# Antibody mutations against a helix-turn-helix type 11 domain-containing protein

A valine ends the target sequence, and both chains of the starting antibody Fv close around it. The target is a helix-turn-helix type 11 domain-containing protein from unclassified Deltaproteobacteria. All structures and binding effects here are computed predictions, not laboratory measurements.

Target: MLFDKKEWSDLVMIAEMELVTRMLLCEYCNLFDSKGQAITKPKVLARTVGVTEKDVRKHLTLAKNAGWLETIDIDGHKGYRATVPV

Starting design: VH: EVQLLESGGGLVQPGGSLRLSCAASGITFELKDALYWVRQAPGKGLEWIGSIRLYNGGKTYYADSAKGRFTISRDNSKNTLYLQMNSLRAEDTAVYYCARMSRRGGEIYALWGQGTLVTVSS VL: DIQMTQSPSSLSASVGDRVTITCQASESIFKYSLAWYQQKPGKAPKLLIYRADDLQSGVPSRFSGSGSGTDFTLTISSLQPEDFATYYCQQYDIGRNYRYTFGGGTKVEIK

Structure prediction before any mutation:
């Protein structure tokens, strides 16, 4: 089953979440491959959104705990897979 | 072996209060899981009562029929969900179920308890 | 507050019949936030279908779901005696902040 990036991002835009979390998910979405997976790039995300790397890690963890991301290993590097919360 | 078990139902007079418990066994709730209460009056359909989100300290959501009278809470130490029901009315008579909706390995699962009967009668 | 309206409220059918149950949302929902449940007397509901058309493990392939937007359908392709039950749709749309409302139910009776 192919990942539908537009559908996922549309859901992110309407869901209840902190603004910084939403901004980071929208930017992180640009990194996803066709399976909805991407290596975490804290420096890139921090610069793009205008926050610290600590803030990036904090908000991606908040997103994971809310069910928007699932931690995966991509060739020895930490990454995430996009998921839809229940 | 995985199950939810409701308890605390019984007979109560109108205007009274009752606290229901939902104990989980054989499973640990994850922060992304959705926990909720559903009731079913005799011969009637399923009615969602309220939900609790685990990942943000337990934010709760309620149906209009429950707002102001019912409170959902969780005991972090006991793997248990609660429904406090106040100002009970005859129309609150129902079997009360607790349920968990979860995502595991790409599938969605719904786990329900067996239900506990609440009867509100004078 | 989104309302889920099921049709019909009840039906009678023979073993082998194709049965169709509809569920209409008062506002558009994402199709991946629609579930169907089967409930037999004295038992808790059992999940049949999630994300509108994904069959839960262990559910017979005669059950299927379809739809999007406001209109959703549960189909039983060849009704069996064990399918006598009441069926409910449920929305769990993330845009509704965990307000998991159910349809009114459809009771399926075997002729």
């Amino acid at each position: 089953m192919l990942f539908d990036k537009k559908e996922w991002s549309d859901l992110v835009m309407i869901a209840e979440m902190e603004l910084v979390t939403r901004m980071l998910l929208c930017e992180y979405c640009n990194l996803f491959d066709s399976k909805g997976q991407a290596i975490t790039k804290p420096k890139v995300l921090a610069r793009t959104v205008g926050v610290t790397e600590k803030d990036v890690r904090k908000h991606l963890t908040l997103a994971k705990n809310a069910g928007w991301l699932e931690t995966i290993d991509i060739d020895g590097h930490k990454g995430y897979r996009a998921t839809v919360p229940v | 072996e995985v199950q939810l078990l409701e308890s605390g139902g019984g007979l109560v007079q109108p205007g009274g209060s009752l606290r229901l418990s939902c104990a989980a066994s054989g499973i640990t709730f994850e922060l992304k899981d959705a926990l909720y209460w559903v009731r079913q009056a005799p011969g009637k359909g399923l009615e969602w009562i309220g939900s609790i989100r685990l990942y943000n300290g337990g934010k709760t959501y309620y149906a209009d029929s429950a707002k102001g009278r019912f409170t959902i809470s969780r005991d972090n130490s006991k793997n248990t969900l609660y429904l406090q029901m106040n100002s009970l009315r005859a129309e609150d008579t129902a079997v009360y179920y607790c349920a968990r909706m979860s995502r595991r390995g790409g599938e969605i699962y719904a786990l329900w308890g067996q239900g506990t009967l609440v009867t509100v009668s004078s | 507050d989104i309302q889920m309206t099921q049709s019909p409220s009840s039906l009678s059918a023979s073993v082998g019949d194709r049965v169709t149950i509809t569920c209409q949302a008062s506002e558009s929902i994402f199709k991946y936030s629609l579930a169907w449940y089967q409930q037999k007397p004295g038992k808790a509901p059992k999940l049949l279908i999630y994300r509108a058309d994904d069959l839960q493990s262990g559910v017979p392939s005669r059950f299927s779901g379809s739809g999007s937007g406001t209109d959703f359908t549960l189909t039983i392709s060849s009704l069996q005696p064990e399918d006598f039950a009441t069926y409910y749709c449920q929305q769990y749309d993330i845009g509704r902040n965990y307000r998991y409302t159910f349809g009114g139910g459809t009771k399926v009776e075997i002729k």

HC and LC mark the antibody's heavy and light chains, each numbered sequentially; residues without a chain label belong to the target.

Initially, HC M101, HC I108 and LC Y100 surround that valine, V86. LC F30 lies along a target helix bearing E7, D10, L11 and I14, while HC L31 and HC Y55 meet another at N65. HC K59 forms a salt bridge with E16.

## HC R103Y/LC F30W

HC R103Y/LC F30W is disfavored by the calculation relative to the starting design. Originally HC R103 rests against T83, and LC F30 spans E7 to I14. The variant cannot be placed reliably, so its contacts are unknown. Tryptophan may crowd the helix, but either mutation could be responsible.

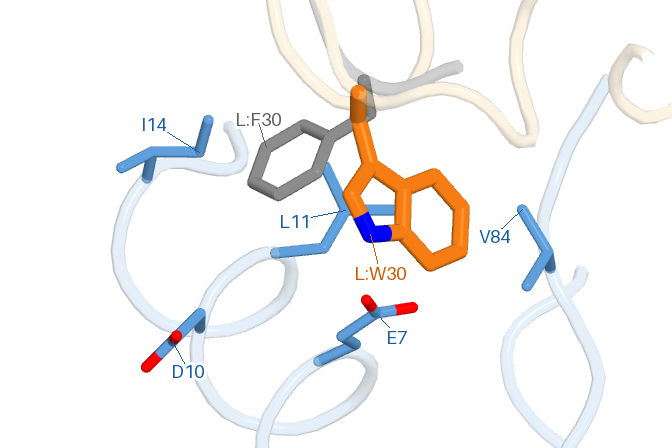
LC F30W beside target E7, D10, L11, I14 and V84, with the old side chain gray, the new one orange and target residues blue. These views use one predicted model apiece and draw its polar contacts as dashes; the text follows the consensus of the predictions, so the two can differ.

## HC S102R/LC Y32E

Predicted affinity is lower for HC S102R/LC Y32E, and the starting design stays. HC S102 only grazes V86, whereas LC Y32 leans on E7. Glutamate there might repel E7, although no dependable model of the variant is available to support that inference.

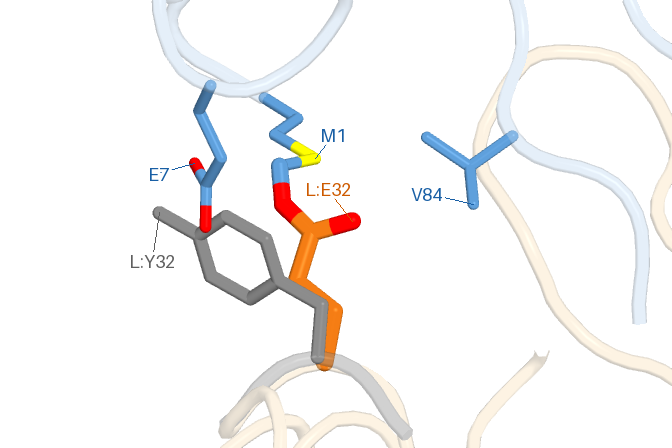
LC Y32E with target M1, E7 and V84.

## LC Y92R

LC Y92R is predicted to stabilize the complex and becomes the best design so far. The tyrosine hardly reaches V86, but arginine packs against it, plausibly through its longer, flexible side chain. Elsewhere, HC R53 gains a hydrogen bond to the V86 backbone, LC Y32 reaches L11 and LC I94 meets V84, while HC K32 leaves G67.

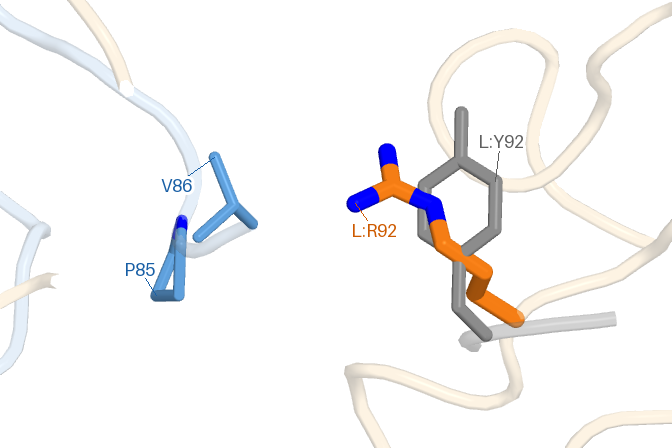
LC Y92R with target P85 and V86.

## LC K31T

With LC K31T, predicted affinity is higher, and the mutation is kept. Lysine bonds to E7 only through its own backbone. Threonine preserves that bond, adds another and packs against E7, suggesting that a short hydroxyl-bearing side chain fits this glutamate more closely than a long cation does.

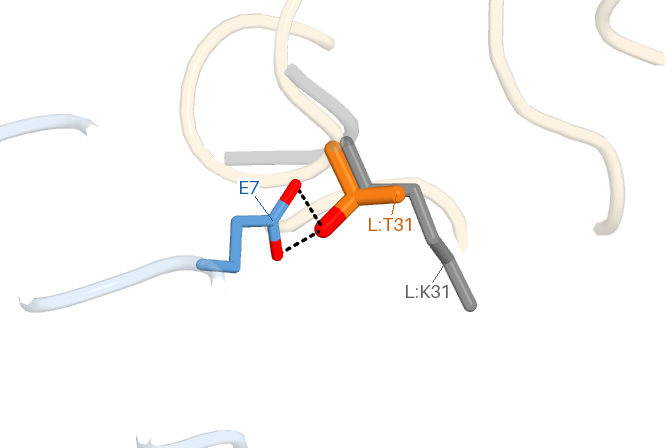
LC K31T with target E7.

## HC G105D/LC F30Y

The calculation favors HC G105D/LC F30Y, and both mutations carry forward. LC Y30 still covers E7, D10 and L11, giving up I14 but hydrogen bonding to D10. HC D105 retains the backbone bond to E70 while bringing a like charge close, and LC G95 loses its backbone bond to E16. The new hydroxyl may outweigh these costs, though neither mutation is tested alone.

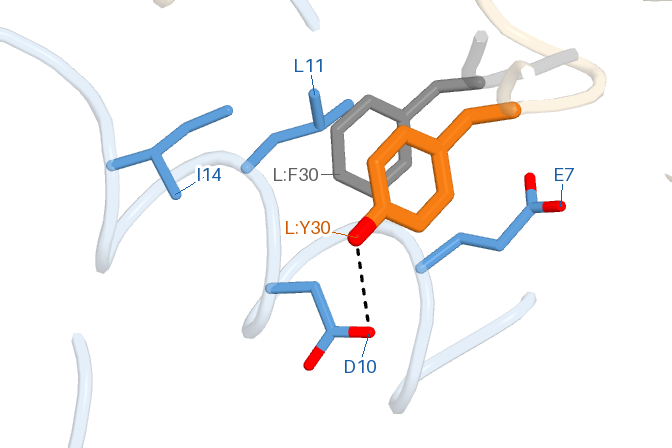
LC F30Y with target E7, D10, L11 and I14.

## HC S102P/LC Y32R

HC S102P/LC Y32R is predicted to destabilize the complex severely and is dropped. LC Y32 by now touches E7, L11 and V84, while HC S102 remains marginal to V86. The variant has no trustworthy binding geometry. Removing the aromatic ring could cost packing, and proline could distort CDR-H3.

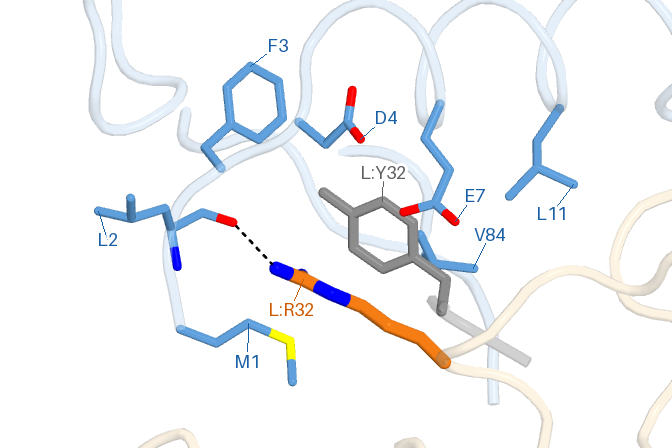
LC Y32R with target M1, D4, E7, L11 and V84.

## HC S102D

HC S102D leaves predicted affinity about level and is not adopted. Aspartate, like serine, merely brushes V86. The salt bridge from HC K32 to E70 disappears without an evident net penalty.

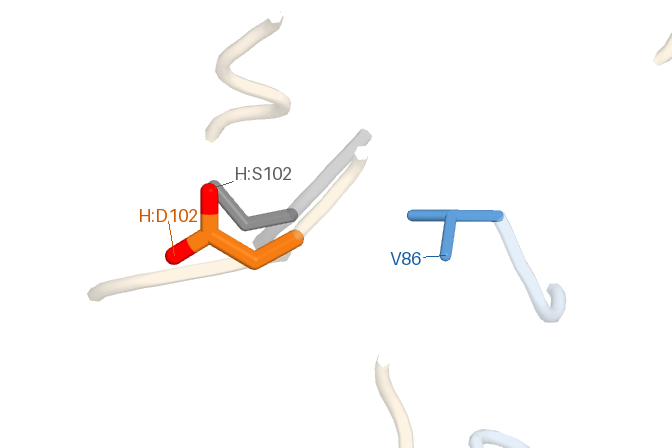
HC S102D with target V86.

## HC Y55F

The calculation hardly distinguishes HC Y55F from the best design so far, so tyrosine stays. Phenylalanine keeps the packing against N65 and A66 and also reaches L62. The ring appears sufficient here without its hydroxyl.

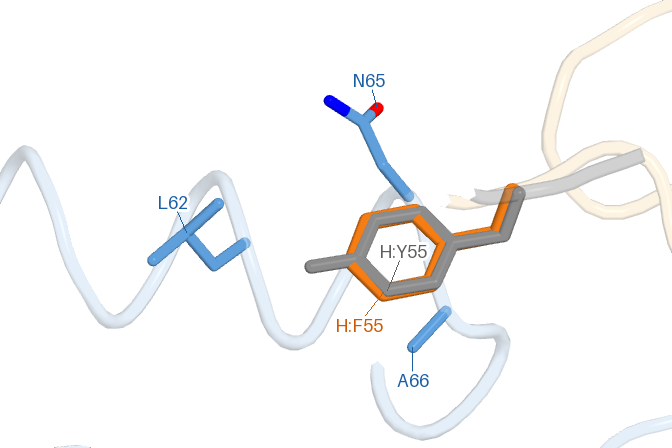
HC Y55F with target L62, N65 and A66.

## HC R53Y

HC R53Y is predicted to be roughly neutral and is set aside. Tyrosine preserves the hydrogen bond to the V86 backbone and adds packing there, while HC D105 no longer sits close to E70. However, LC Y100 loses its bond to V86 and LC R51 leaves M1, so gains and losses may cancel.

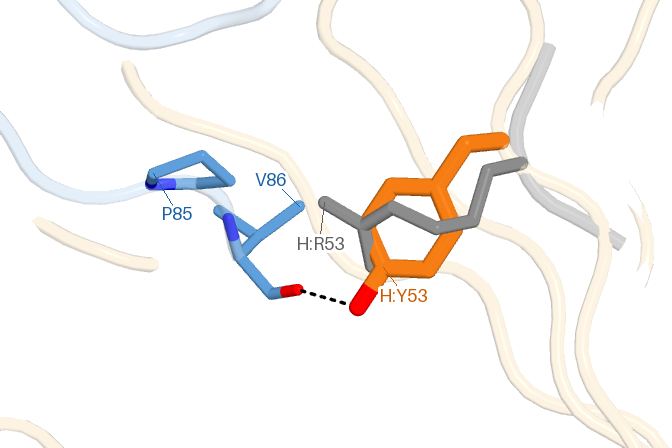
HC R53Y with target P85 and V86.

## HC R103Q/LC T31K

Predicted affinity is essentially unchanged for HC R103Q/LC T31K, and neither mutation is retained. Glutamine reproduces arginine's packing against T83 and its bond to the V84 backbone, so those contacts need no positive charge. LC K31 keeps only the backbone bond to E7. HC A34 newly meets V86, perhaps offsetting the loss of threonine's contacts.

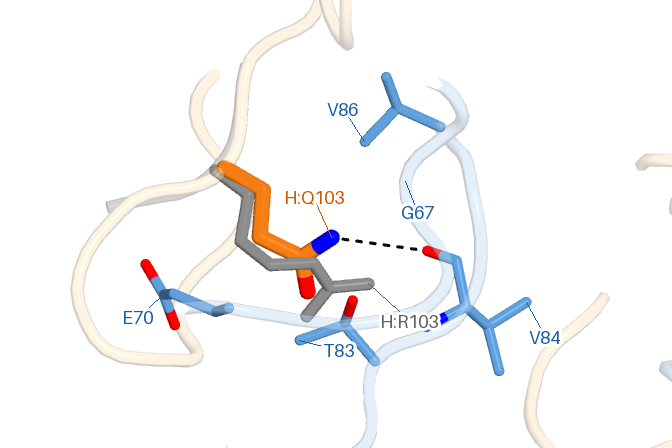
HC R103Q with target G67, E70, T83, V84 and V86.

## HC D33V/HC R104H

HC D33V/HC R104H lowers predicted affinity and is discarded. Before and after, HC position 33 scarcely touches V86 and HC position 104 scarcely touches E70. The cost may be indirect: HC L31 leaves N65, although HC A34 gains V86. The salt bridge from HC K32 to E70 also breaks, but that loss is tolerated in HC S102D.

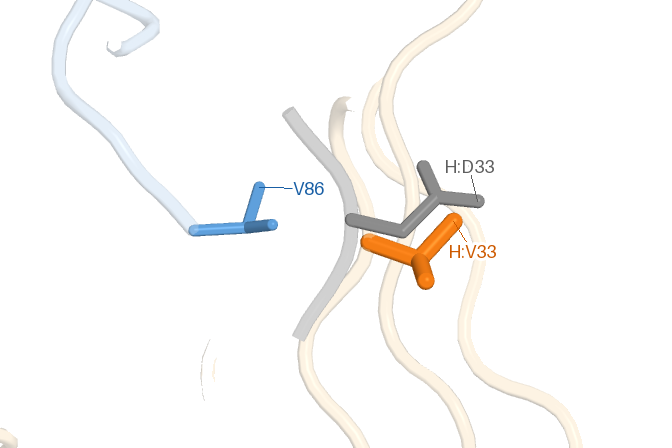
HC D33V with target V86.

## HC S102A/HC R103T

HC S102A/HC R103T is favored by the calculation and becomes the best design so far. Alanine remains at the fringe of V86, and threonine holds T83 but loses arginine's bond to V84. HC A34 gains packing against V86 as LC R92 loses it, and HC R53 switches its hydrogen bond from the backbone of V86 to that of A66. Smaller side chains may let the loops resettle, but the contacts do not clearly explain the gain.

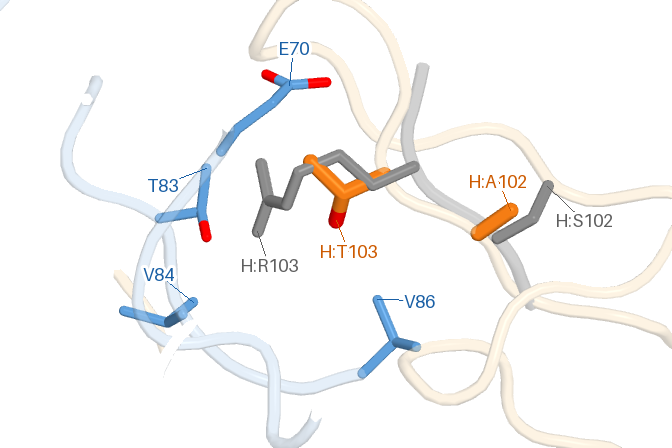
HC S102A/HC R103T with target E70, T83, V84 and V86.

## LC Y30L/LC R51M

LC Y30L/LC R51M is predicted to destabilize the complex and is not kept. Leucine retains E7 and L11 but loses both packing and hydrogen bonding with D10. Methionine exchanges arginine's bond to the L2 backbone for packing against V84. LC Y32 gains a bond to the D4 backbone, apparently too little to repay the lost polar contacts.

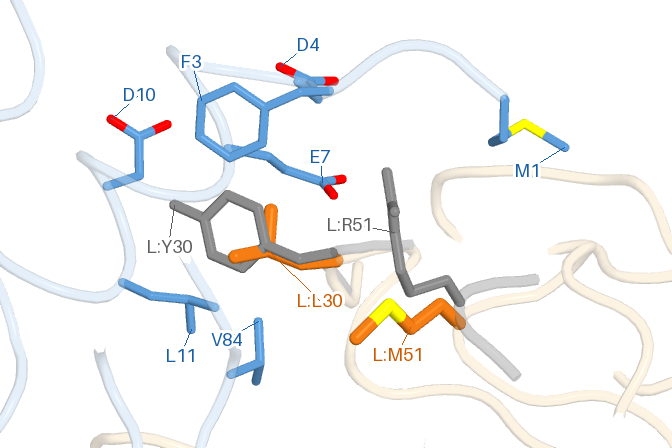
LC Y30L/LC R51M with target M1, D4, E7, D10, L11 and V84.

## HC R53I/LC T31K

For HC R53I/LC T31K, predicted affinity is much lower, and the variant is rejected. Isoleucine loses arginine's bond to A66 and finds no lasting contact, while lysine again keeps only the backbone bond to E7. HC K32 loses its salt bridge to E70 and LC Y32 leaves W8, though LC R96 reaches I14. Since LC T31K is tolerated alongside HC R103Q, HC R53I is the likelier cause, but the backgrounds differ.

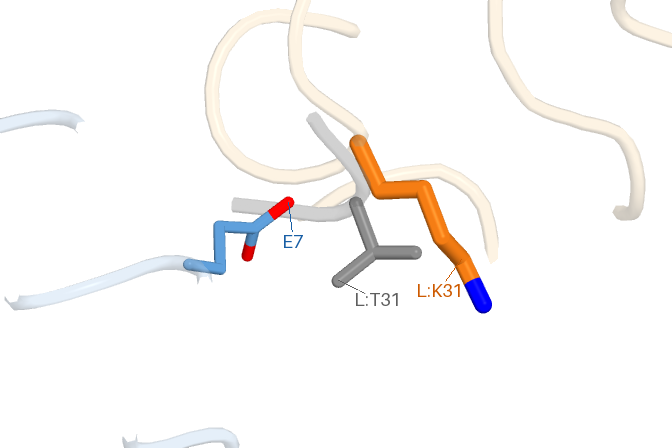
LC T31K with target E7.

## LC S33L/LC Y100R

Predicted affinity rises with LC S33L/LC Y100R, and both mutations are kept. Serine has no persistent target contact, whereas leucine packs against L11. Arginine preserves tyrosine's bond to the V86 backbone and may suit the negatively charged chain end. LC Y30 reaches I14, and LC Y32 gains M1 and a bond to the D4 backbone. Packing is lost between LC T31 and E7, LC Y32 and W8, and LC I94 and V84. Either mutation could supply the benefit.

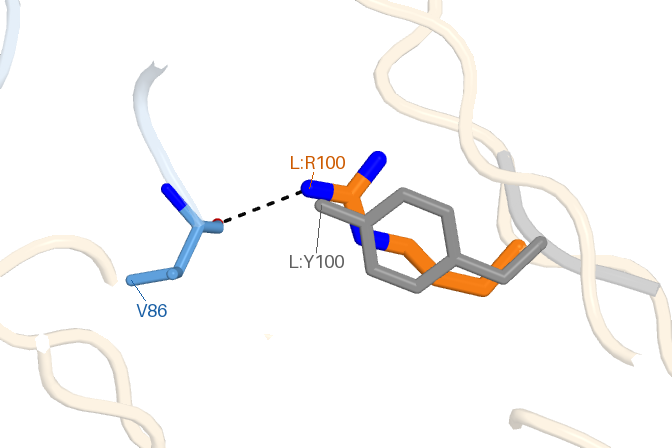
LC Y100R with target V86.

## The combined mutations

The overall best design combines HC S102A/R103T/G105D with LC F30Y/K31T/S33L/Y92R/Y100R. Its predicted affinity is far higher than that of the starting design, and its interface is modelled with confidence.

Final design: VH: EVQLLESGGGLVQPGGSLRLSCAASGITFELKDALYWVRQAPGKGLEWIGSIRLYNGGKTYYADSAKGRFTISRDNSKNTLYLQMNSLRAEDTAVYYCARMATRDGEIYALWGQGTLVTVSS VL: DIQMTQSPSSLSASVGDRVTITCQASESIYTYLLAWYQQKPGKAPKLLIYRADDLQSGVPSRFSGSGSGTDFTLTISSLQPEDFATYYCQQRDIGRNYRRTFGGGTKVEIK

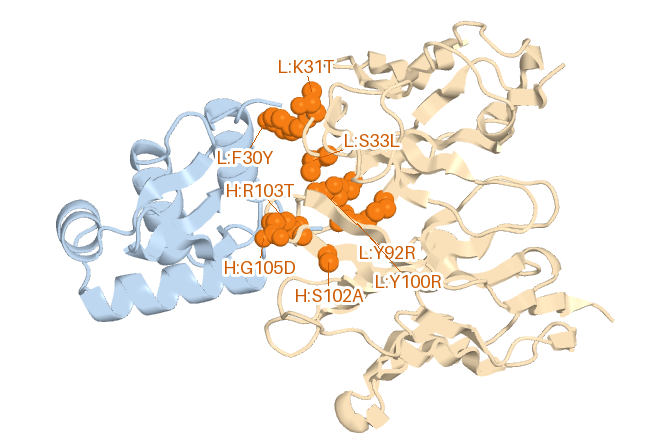
The final complex, with the target pale blue, the binder pale orange and side chains that differ from the start as orange spheres.

## What this target wants from a binder

Around V86, the predictions favor nonpolar packing together with hydrogen-bond donors for the target backbone. HC A34, HC M101 and HC I108 provide packing, while HC Y36, LC Y98 and LC R100 provide bonds. Arginine at LC position 92, favored as a single mutation, ends up against V86 and bonded to the P85 backbone.

Along the helix from E7 to I14, they favor hydroxyls facing the acids and hydrophobic surface over L11. LC Y30 and LC T31 supply the hydroxyls, with LC Y32 and LC L33 adding cover. Near N65 and A66, HC position 55 accepts tyrosine or phenylalanine, and HC position 53 appears to need a long donor such as arginine or tyrosine. T83 accepts a compact threonine at HC position 103.

The predictions argue against charged replacements for LC Y32, tryptophan or leucine at LC position 30, isoleucine at HC position 53, and proline or arginine at HC position 102. Each of these warnings comes from a paired variant, so individual blame remains uncertain.